Student: The target is an ABM domain-containing protein from Pseudomonadota: MKHLIVSYAIKPDLVEENARLIRAVFDELNAQSPKGLRYAALRDDNGRFVHIVEQADGAPGLEEHASFRAFQKSFGDRCSARPEVRELAIIGAYAMMQDAAEYPAAG

The starting nanobody, numbered sequentially along its chain, is: QVQLQESGGGLVQAGGSLRLSCAASGGTISKYLMGWFRQAPGKEREFVAASISKGDKTYYADSVRGRFTISRDNAKNTVYLEMNSLKPEDTAVYYCAAVLDYFFEPEDEIGYQFWGQGTQVTVSS

Co-folded model of the target and the binder:
């Protein structure tokens, strides 16, 4: 089981485009329901994004999806600063990402 | 923290071959996107080749496609760049680089977090 956090800032005039590309990824994932993947993407009001990915060993990665490859394209050019990627170990988790609405109603 | 050390550079005649090695320590290369970049004097560093963590996908700059081959030896925790049909324009310092394999296009230098010190390749005419 691999756990990654990716954090980065997006140029102000490209923030909504970056978010649109991410929403397309979740639309595809929700339609296909792939196994061995848990994934969340979050943003703040200042153009920063955080992705949290849990992936089972041997499971197909996000890059197997056309929408994720579209997000990857020119990703560095959209960033206003160097992205950070870290592999993490879980200490614990409690009811995350479910509290506001079960998930975005419109998928 | 993965640490990278290149070796195998040297002087070679045009048309010749060299094999570069990038030995890794402090981390397992199977977890990483591994790339080779090069920088000629007075030029910006440019992408050469990359291997994703799954080991079966490779990427090459157009200028080296068909002449260079990237490979891995997980048992030795080492990445290789086999360079054939070398040309004077291949003369550069070659750098090995790594990042946890997931979000970044392989040719995008900004995504790589760890870098070796470089090895000089000189191709004489």
């Amino acid at each position: 089981m691999k756990h990654l956090i990716v954090s980065y800032a997006i140029k102000p005039d490209l923030v909504e485009e970056n978010a649109r590309l991410i929403r397309a990824v979740f639309d595809e994932l929700n339609a296909q329901s792939p196994k061995g993947l848990r994934y969340a993407a979050l943003r703040d009001d200042n153009g920063r994004f955080v992705h949290i990915v849990e992936q089972a060993d041997g499971a197909p990665g996000l890059e197997e999806h056309a929408s994720f490859r579209a997000f990857q394209k020119s990703f560095g050019d959209r960033c206003s600063a160097r992205p950070e990627v870290r592999e993490l170990a879980i200490i614990g988790a409690y009811a995350m990402m479910q509290d506001a609405a079960e998930y975005p109603a419109a998928g | 923290q993965v640490q990278l050390q290149e070796s195998g550079g040297g002087l070679v005649q045009a048309g010749g071959s060299l094999r570069l090695s990038c030995a890794a320590s402090g981390g397992t290369i199977s977890k990483y996107l591994m790339g080779w970049f090069r920088q000629a004097p007075g030029k910006e560093r440019e992408f050469v080749a990359a291997s994703i963590s799954k080991g079966d996908k490779t990427y090459y700059a157009d200028s080296v496609r068909g002449r260079f081959t990237i490979s891995r030896d997980n048992a030795k925790n080492t990445v290789y760049l086999e360079m054939n049909s070398l040309k004077p324009e291949d003369t550069a310092v070659y750098y090995c680089a790594a990042v946890l394999d997931y979000f970044f296009e392989p040719e995008d230098e900004i995504g790589y977090q760890f870098w070796g010190q470089g090895t000089q390749v000189t191709v004489s005419s």

Tutor: All the structures and changes in binding here come from computation, not measurement.

Student: What does K54->P + E105->W + Q113->I do to the nanobody?

Tutor: Predicted affinity decreases, so the starting design remains the reference. There, K54 in CDR2 only grazes target G61 and E63. In CDR3, E105 rests against target Q72, and Q113 hydrogen-bonds to the backbone of target V85. An isoleucine side chain cannot make that bond, but the variant has no reliable pose, and the substitutions cannot be judged separately.

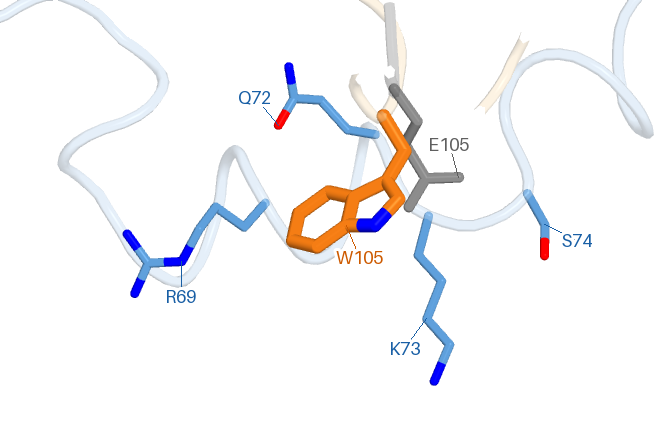
E105->W near target R69, Q72, K73 and S74, with the old side chain gray, the new one orange and target residues blue. Dashes in these pictures mark polar contacts in a single prediction; the discussion ignores those that don't recur across predictions.

Student: What about G55->Y in CDR2?

Tutor: It is predicted to be neutral and is not kept. Glycine makes no lasting contact, whereas tyrosine lies against target E63 and hydrogen-bonds to it and to the G61 backbone. Meanwhile, binder Y102 loses its hydrogen bond to target Q55, which may offset the gain.

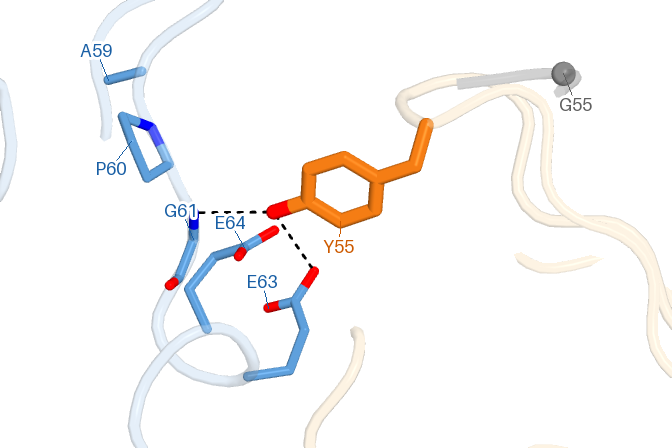
G55->Y near target G61, E63 and E64, with the old binder laid onto the new pose.

Student: And K31->T + K57->S + F103->Y, one in each CDR?

Tutor: This variant ranks worse, and cannot be placed confidently on the target. In the reference, K31 forms a salt bridge with target E87, K57 has no steady partner, and F103 sits in a largely hydrophobic pocket of target V6, H51, V53, F68 and F71. Losing the charge pair or burying a hydroxyl could each be costly.

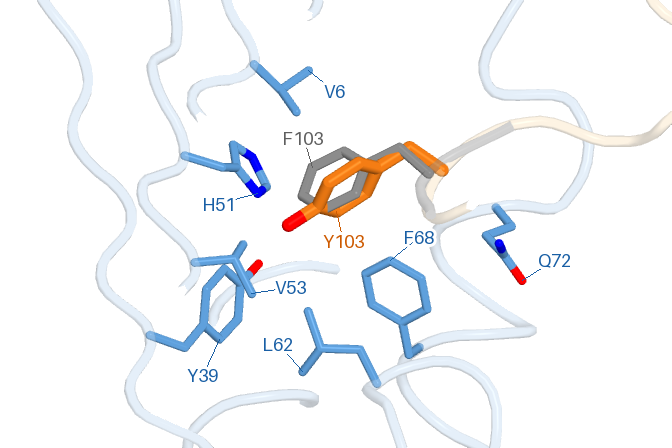
F103->Y among target V6, H51, V53 and F68.

Student: How does K54->R fare?

Tutor: Predicted affinity is about the same, so the reference stands. Lysine skims target G61 and E63, while arginine brings its positive charge near target K2. That repulsion may be balanced by gains elsewhere, including a salt bridge from binder K57 to target E64.

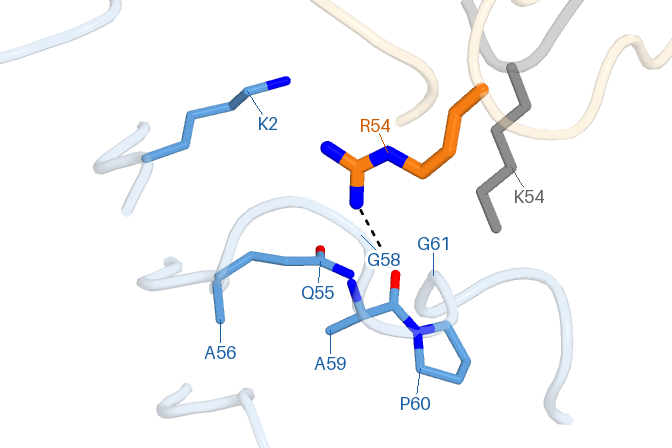
K54->R near target K2, A59, P60 and G61.

Student: What happens with K57->R + E105->Q?

Tutor: The variant ranks level with the reference and is set aside. Previously unengaged, position 57 now forms a salt bridge with target E64, and Q105 touches target K73 as well as Q72. Binder Y102 loses its hydrogen bond to target Q55. Charge pairs compete with water, so the new one may be worth little.

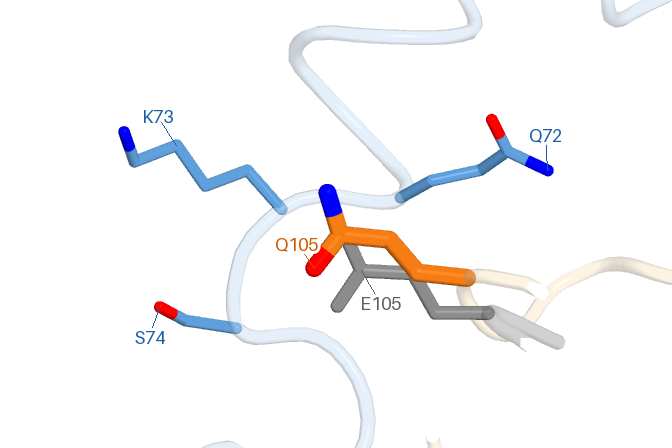
E105->Q beside target Q72, K73 and S74.

Student: And Y102->F + I110->M, both in CDR3?

Tutor: This is expected to be a much stronger binder, and becomes the reference. Without its hydroxyl, residue 102 leaves target L4 and Q55 for E63, keeping its backbone hydrogen bond to Q72. M110 preserves isoleucine's backbone bond to target R82 and adds contact with G76, R82 and P83, plausibly because its long, flexible side chain follows that surface. Binder F103 and E109 also gain backbone bonds to target Q72 and R82, respectively. Neither substitution can be credited alone.

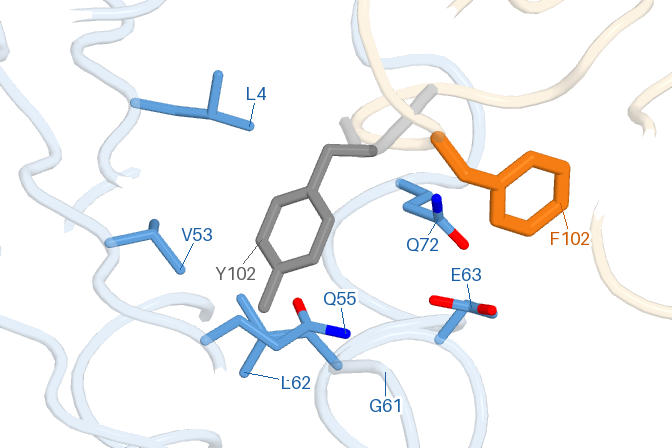
Y102->F near target L4, Q55, E63 and Q72.

Student: What comes of F103->T + Y112->D?

Tutor: Predicted affinity decreases sharply, with no dependable pose. In the reference, F103 nestles against target V6, H51, F68 and F71, and the Y112 backbone bonds to target R82. Small, polar threonine might leave the pocket underfilled, while aspartate adds charge to an already acidic loop. Either could contribute.

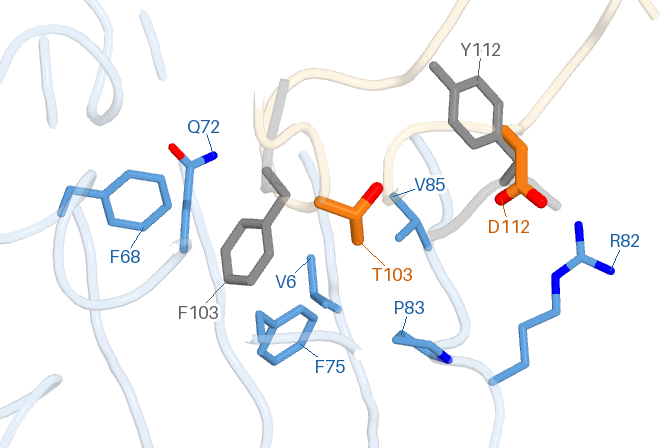
F103->T + Y112->D with target V6, F68, Q72 and R82.

Student: How about F104->Y?

Tutor: It is a poorer predicted binder. F104 leans on target F75; tyrosine also reaches G76 and P83 and makes a backbone bond to Q72. However, the pose shifts, and binder V99 and L100 lose contact with target V85 and R86, respectively. Accommodating the hydroxyl may cost more along that strand than it gains locally.

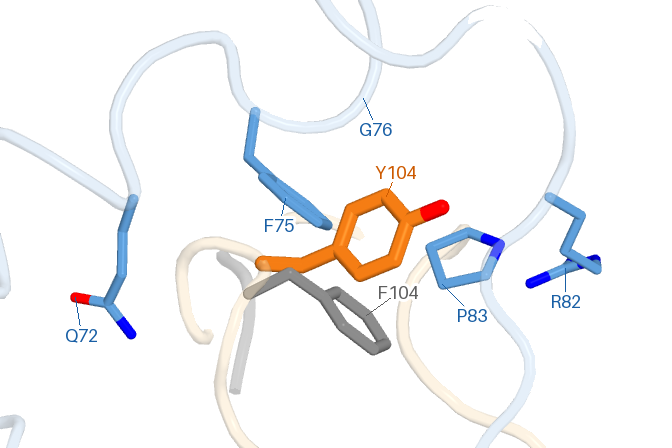
F104->Y near target Q72, F75, G76 and P83.

Student: And L100->W, also in CDR3?

Tutor: Predicted affinity hardly changes, and leucine stays. Leucine touches target R86 and E87, while tryptophan also covers L4 and V85 and hydrogen-bonds to E87. But binder V99 and D101 lose their contacts with those same residues, V85 and L4, so the larger ring may simply take over from its neighbours.

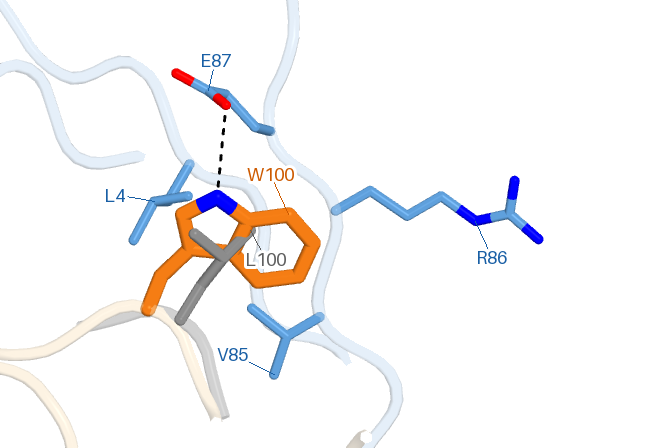
L100->W against target L4, V85, R86 and E87.

Student: What does K54->R + G55->Y + G111->V do?

Tutor: The combination is predicted to be beneficial and becomes the reference. R54 gives up lysine's hydrogen bond to the target A59 backbone and approaches K2. Y55 adds a bond to the target G61 backbone and contact with E63. In CDR3, G111 only brushes target R82, whereas valine offers a nonpolar surface to F75. The CDR2 substitutions are each neutral in the starting design, but V111 is not isolated, so the source of the gain is uncertain. Notice also that binder F102 takes over target V6 from F103.

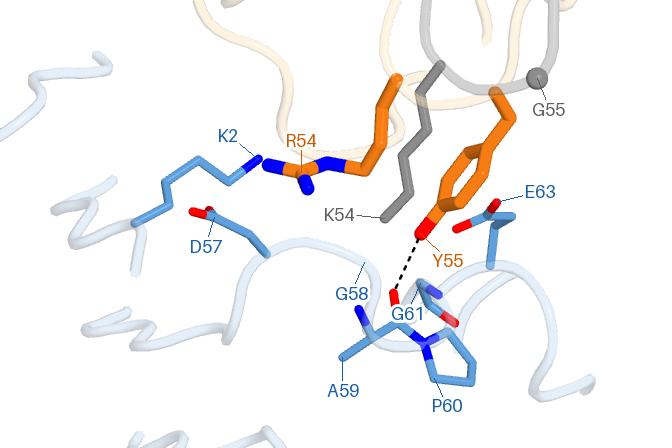
K54->R + G55->Y near target K2, A59, G61 and E63.

Student: What about F103->G?

Tutor: Predicted affinity increases, making this the reference. Before the substitution, F103 already lies along target G61, L62, E63 and F68, away from most of its original pocket. Glycine makes only glancing contact, and binder F102 gains target L62, now sitting among V6, H51, V53, L62 and F68. Removing one ring may let the other settle in, outweighing lost hydrogen bonds to target Q72 and S74. A side chain's value can change as its surroundings do.

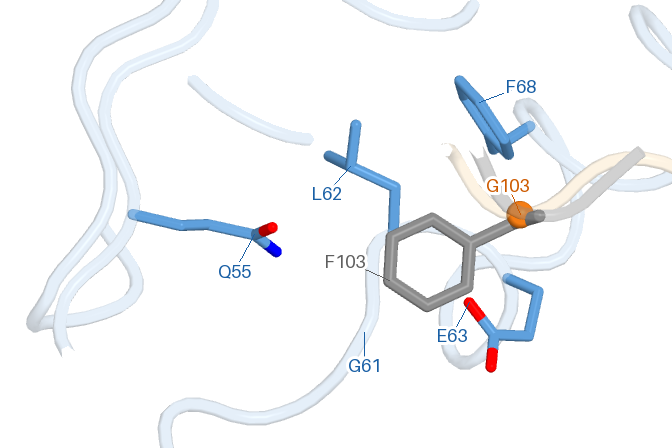
F103->G beside target G61, L62, E63 and F68.

Student: And F102->V + F104->W?

Tutor: That pair ranks worse. Valine reaches only target L4 and V6, giving up H51, V53, L62 and F68. W104 retains phenylalanine's contacts with target F75 and V85 and adds V6, but apparently does not make up for the vacated pocket.

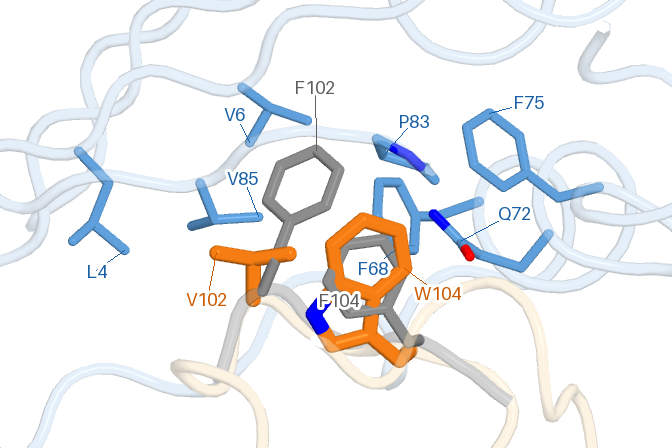
F102->V + F104->W among target L4, V6, F75 and V85.

Student: How does Y55->P + F102->N + G103->S compare?

Tutor: It is expected to be a far weaker binder. Proline loses tyrosine's hydrogen bonds to target G61 and E64, and polar N102 leaves the hydrophobic pocket, touching only target V85. S103 gains a hydrogen bond to target E63, probably too little to compensate, though the individual effects cannot be separated.

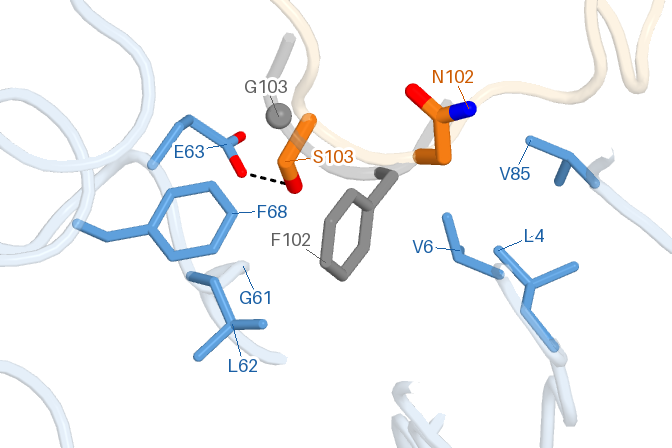
F102->N + G103->S near target V6, E63, F68 and V85.

Student: What about F102->I alone?

Tutor: It is predicted to be deleterious. Isoleucine touches only target L4 in place of the ring's pocket contacts, and binder Q113 loses its bond to the target V85 backbone. Hydrophobic character alone seems insufficient here.

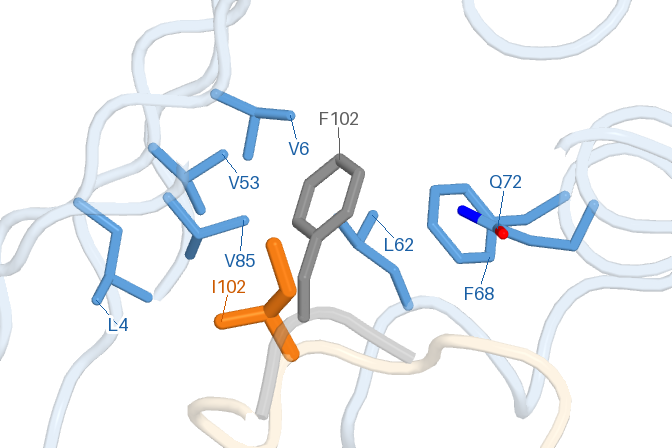
F102->I near target L4, V6, V53, L62 and F68.

Student: And F102->V on its own?

Tutor: Predicted affinity decreases. Valine meets target L4, V6 and V85 but not H51, V53, L62 or F68, suggesting that it is too short to span the pocket. Binder M110 also loses its backbone bond to target R82. So valine is unfavorable even without W104.

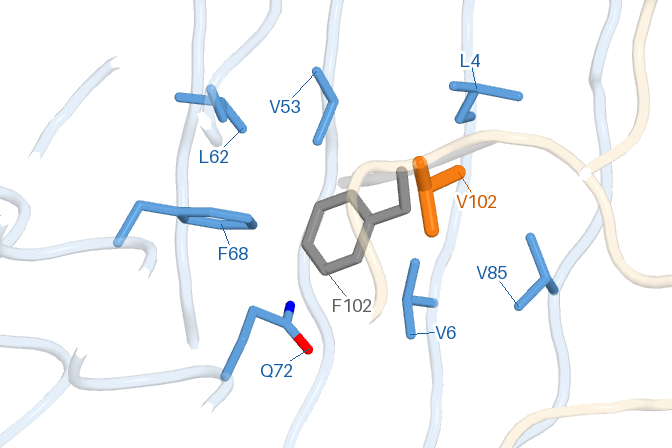
F102->V near target L4, V6, F68 and V85.

Student: How does F102->P do?

Tutor: It ranks worse than the reference. Proline contacts target L4 and V6 and misses the rest of the pocket. It also constrains the backbone, but the simplest inference across these replacements is that none has phenylalanine's reach and broad, flat face.

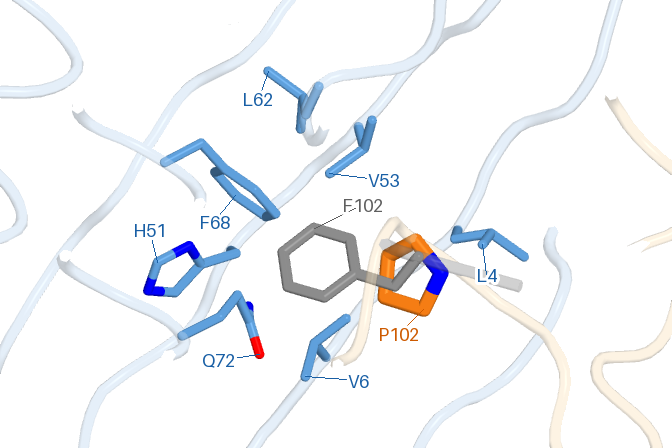
F102->P among target L4, V6, H51, V53 and F68.

Student: What happens with L100->W + G103->L + Y112->W?

Tutor: This is a much poorer predicted binder. W100 lacks leucine's contact with target R86, while W112 keeps the backbone bond to R82. Unlike glycine, L103 presses against target V6 and F75, and binder F104 loses its hold on F75. Leucine may be displacing its neighbour, but the tryptophans could share the blame.

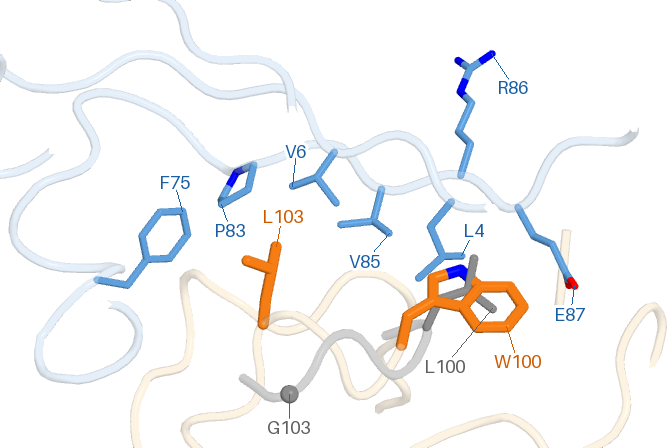
L100->W + G103->L with target L4, V6, F75, R86 and E87.

Student: And I52->Q + Y112->F?

Tutor: The pair is predicted to be neutral and is not carried forward. In CDR2, glutamine turns a faint contact with target E63 into a hydrogen bond, with no evident payoff. Residue 112 bonds to target R82 through its backbone either way, which may explain why its hydroxyl seems dispensable.

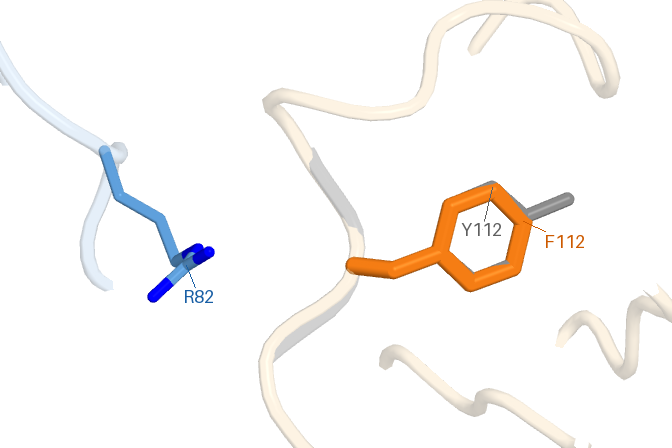
Y112->F beside target R82.

Student: Which design ranks best overall?

Tutor: The one carrying K54->R + G55->Y + Y102->F + F103->G + I110->M + G111->V: QVQLQESGGGLVQAGGSLRLSCAASGGTISKYLMGWFRQAPGKEREFVAASISRYDKTYYADSVRGRFTISRDNAKNTVYLEMNSLKPEDTAVYYCAAVLDFGFEPEDEMVYQFWGQGTQVTVSS

It is expected to be a much stronger binder than the starting design, and its interface is modelled with confidence.

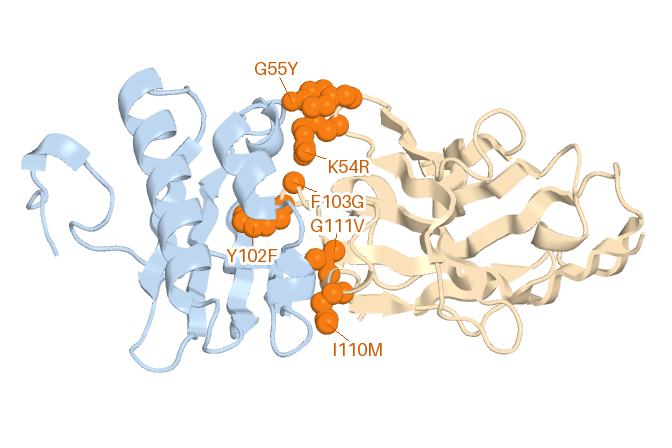
The whole final complex, with the target pale blue, the binder pale orange and side chains that differ from the start as orange spheres.

Student: What does this target want from a binder?

Tutor: The predictions favor an interface carried by CDR3, with a phenylalanine in the hydrophobic pocket of target V6, H51, V53, L62 and F68. Once binder F102 fills that role, glycine is preferred to another phenylalanine at 103. Around it, the favored design uses nonpolar side chains: V99 and L100 along the target's V85 to E87 strand, F104 and V111 against target F75, and M110 against target G76 and R82.

Polar contacts border these patches. The binder backbone at 110 and 112 bonds to target R82, Q113 bonds to the target V85 backbone, and K31 pairs with target E87. In CDR2, R54 and Y55 engage target G61, E63 and E64, although extra polar contacts in this area do not by themselves raise predicted affinity.

The predictions argue against smaller, nonaromatic residues at 102 and tyrosine at 104. Less certainly, since the evidence comes from combined substitutions, they also disfavor restoring bulk at 103 once F102 occupies the pocket.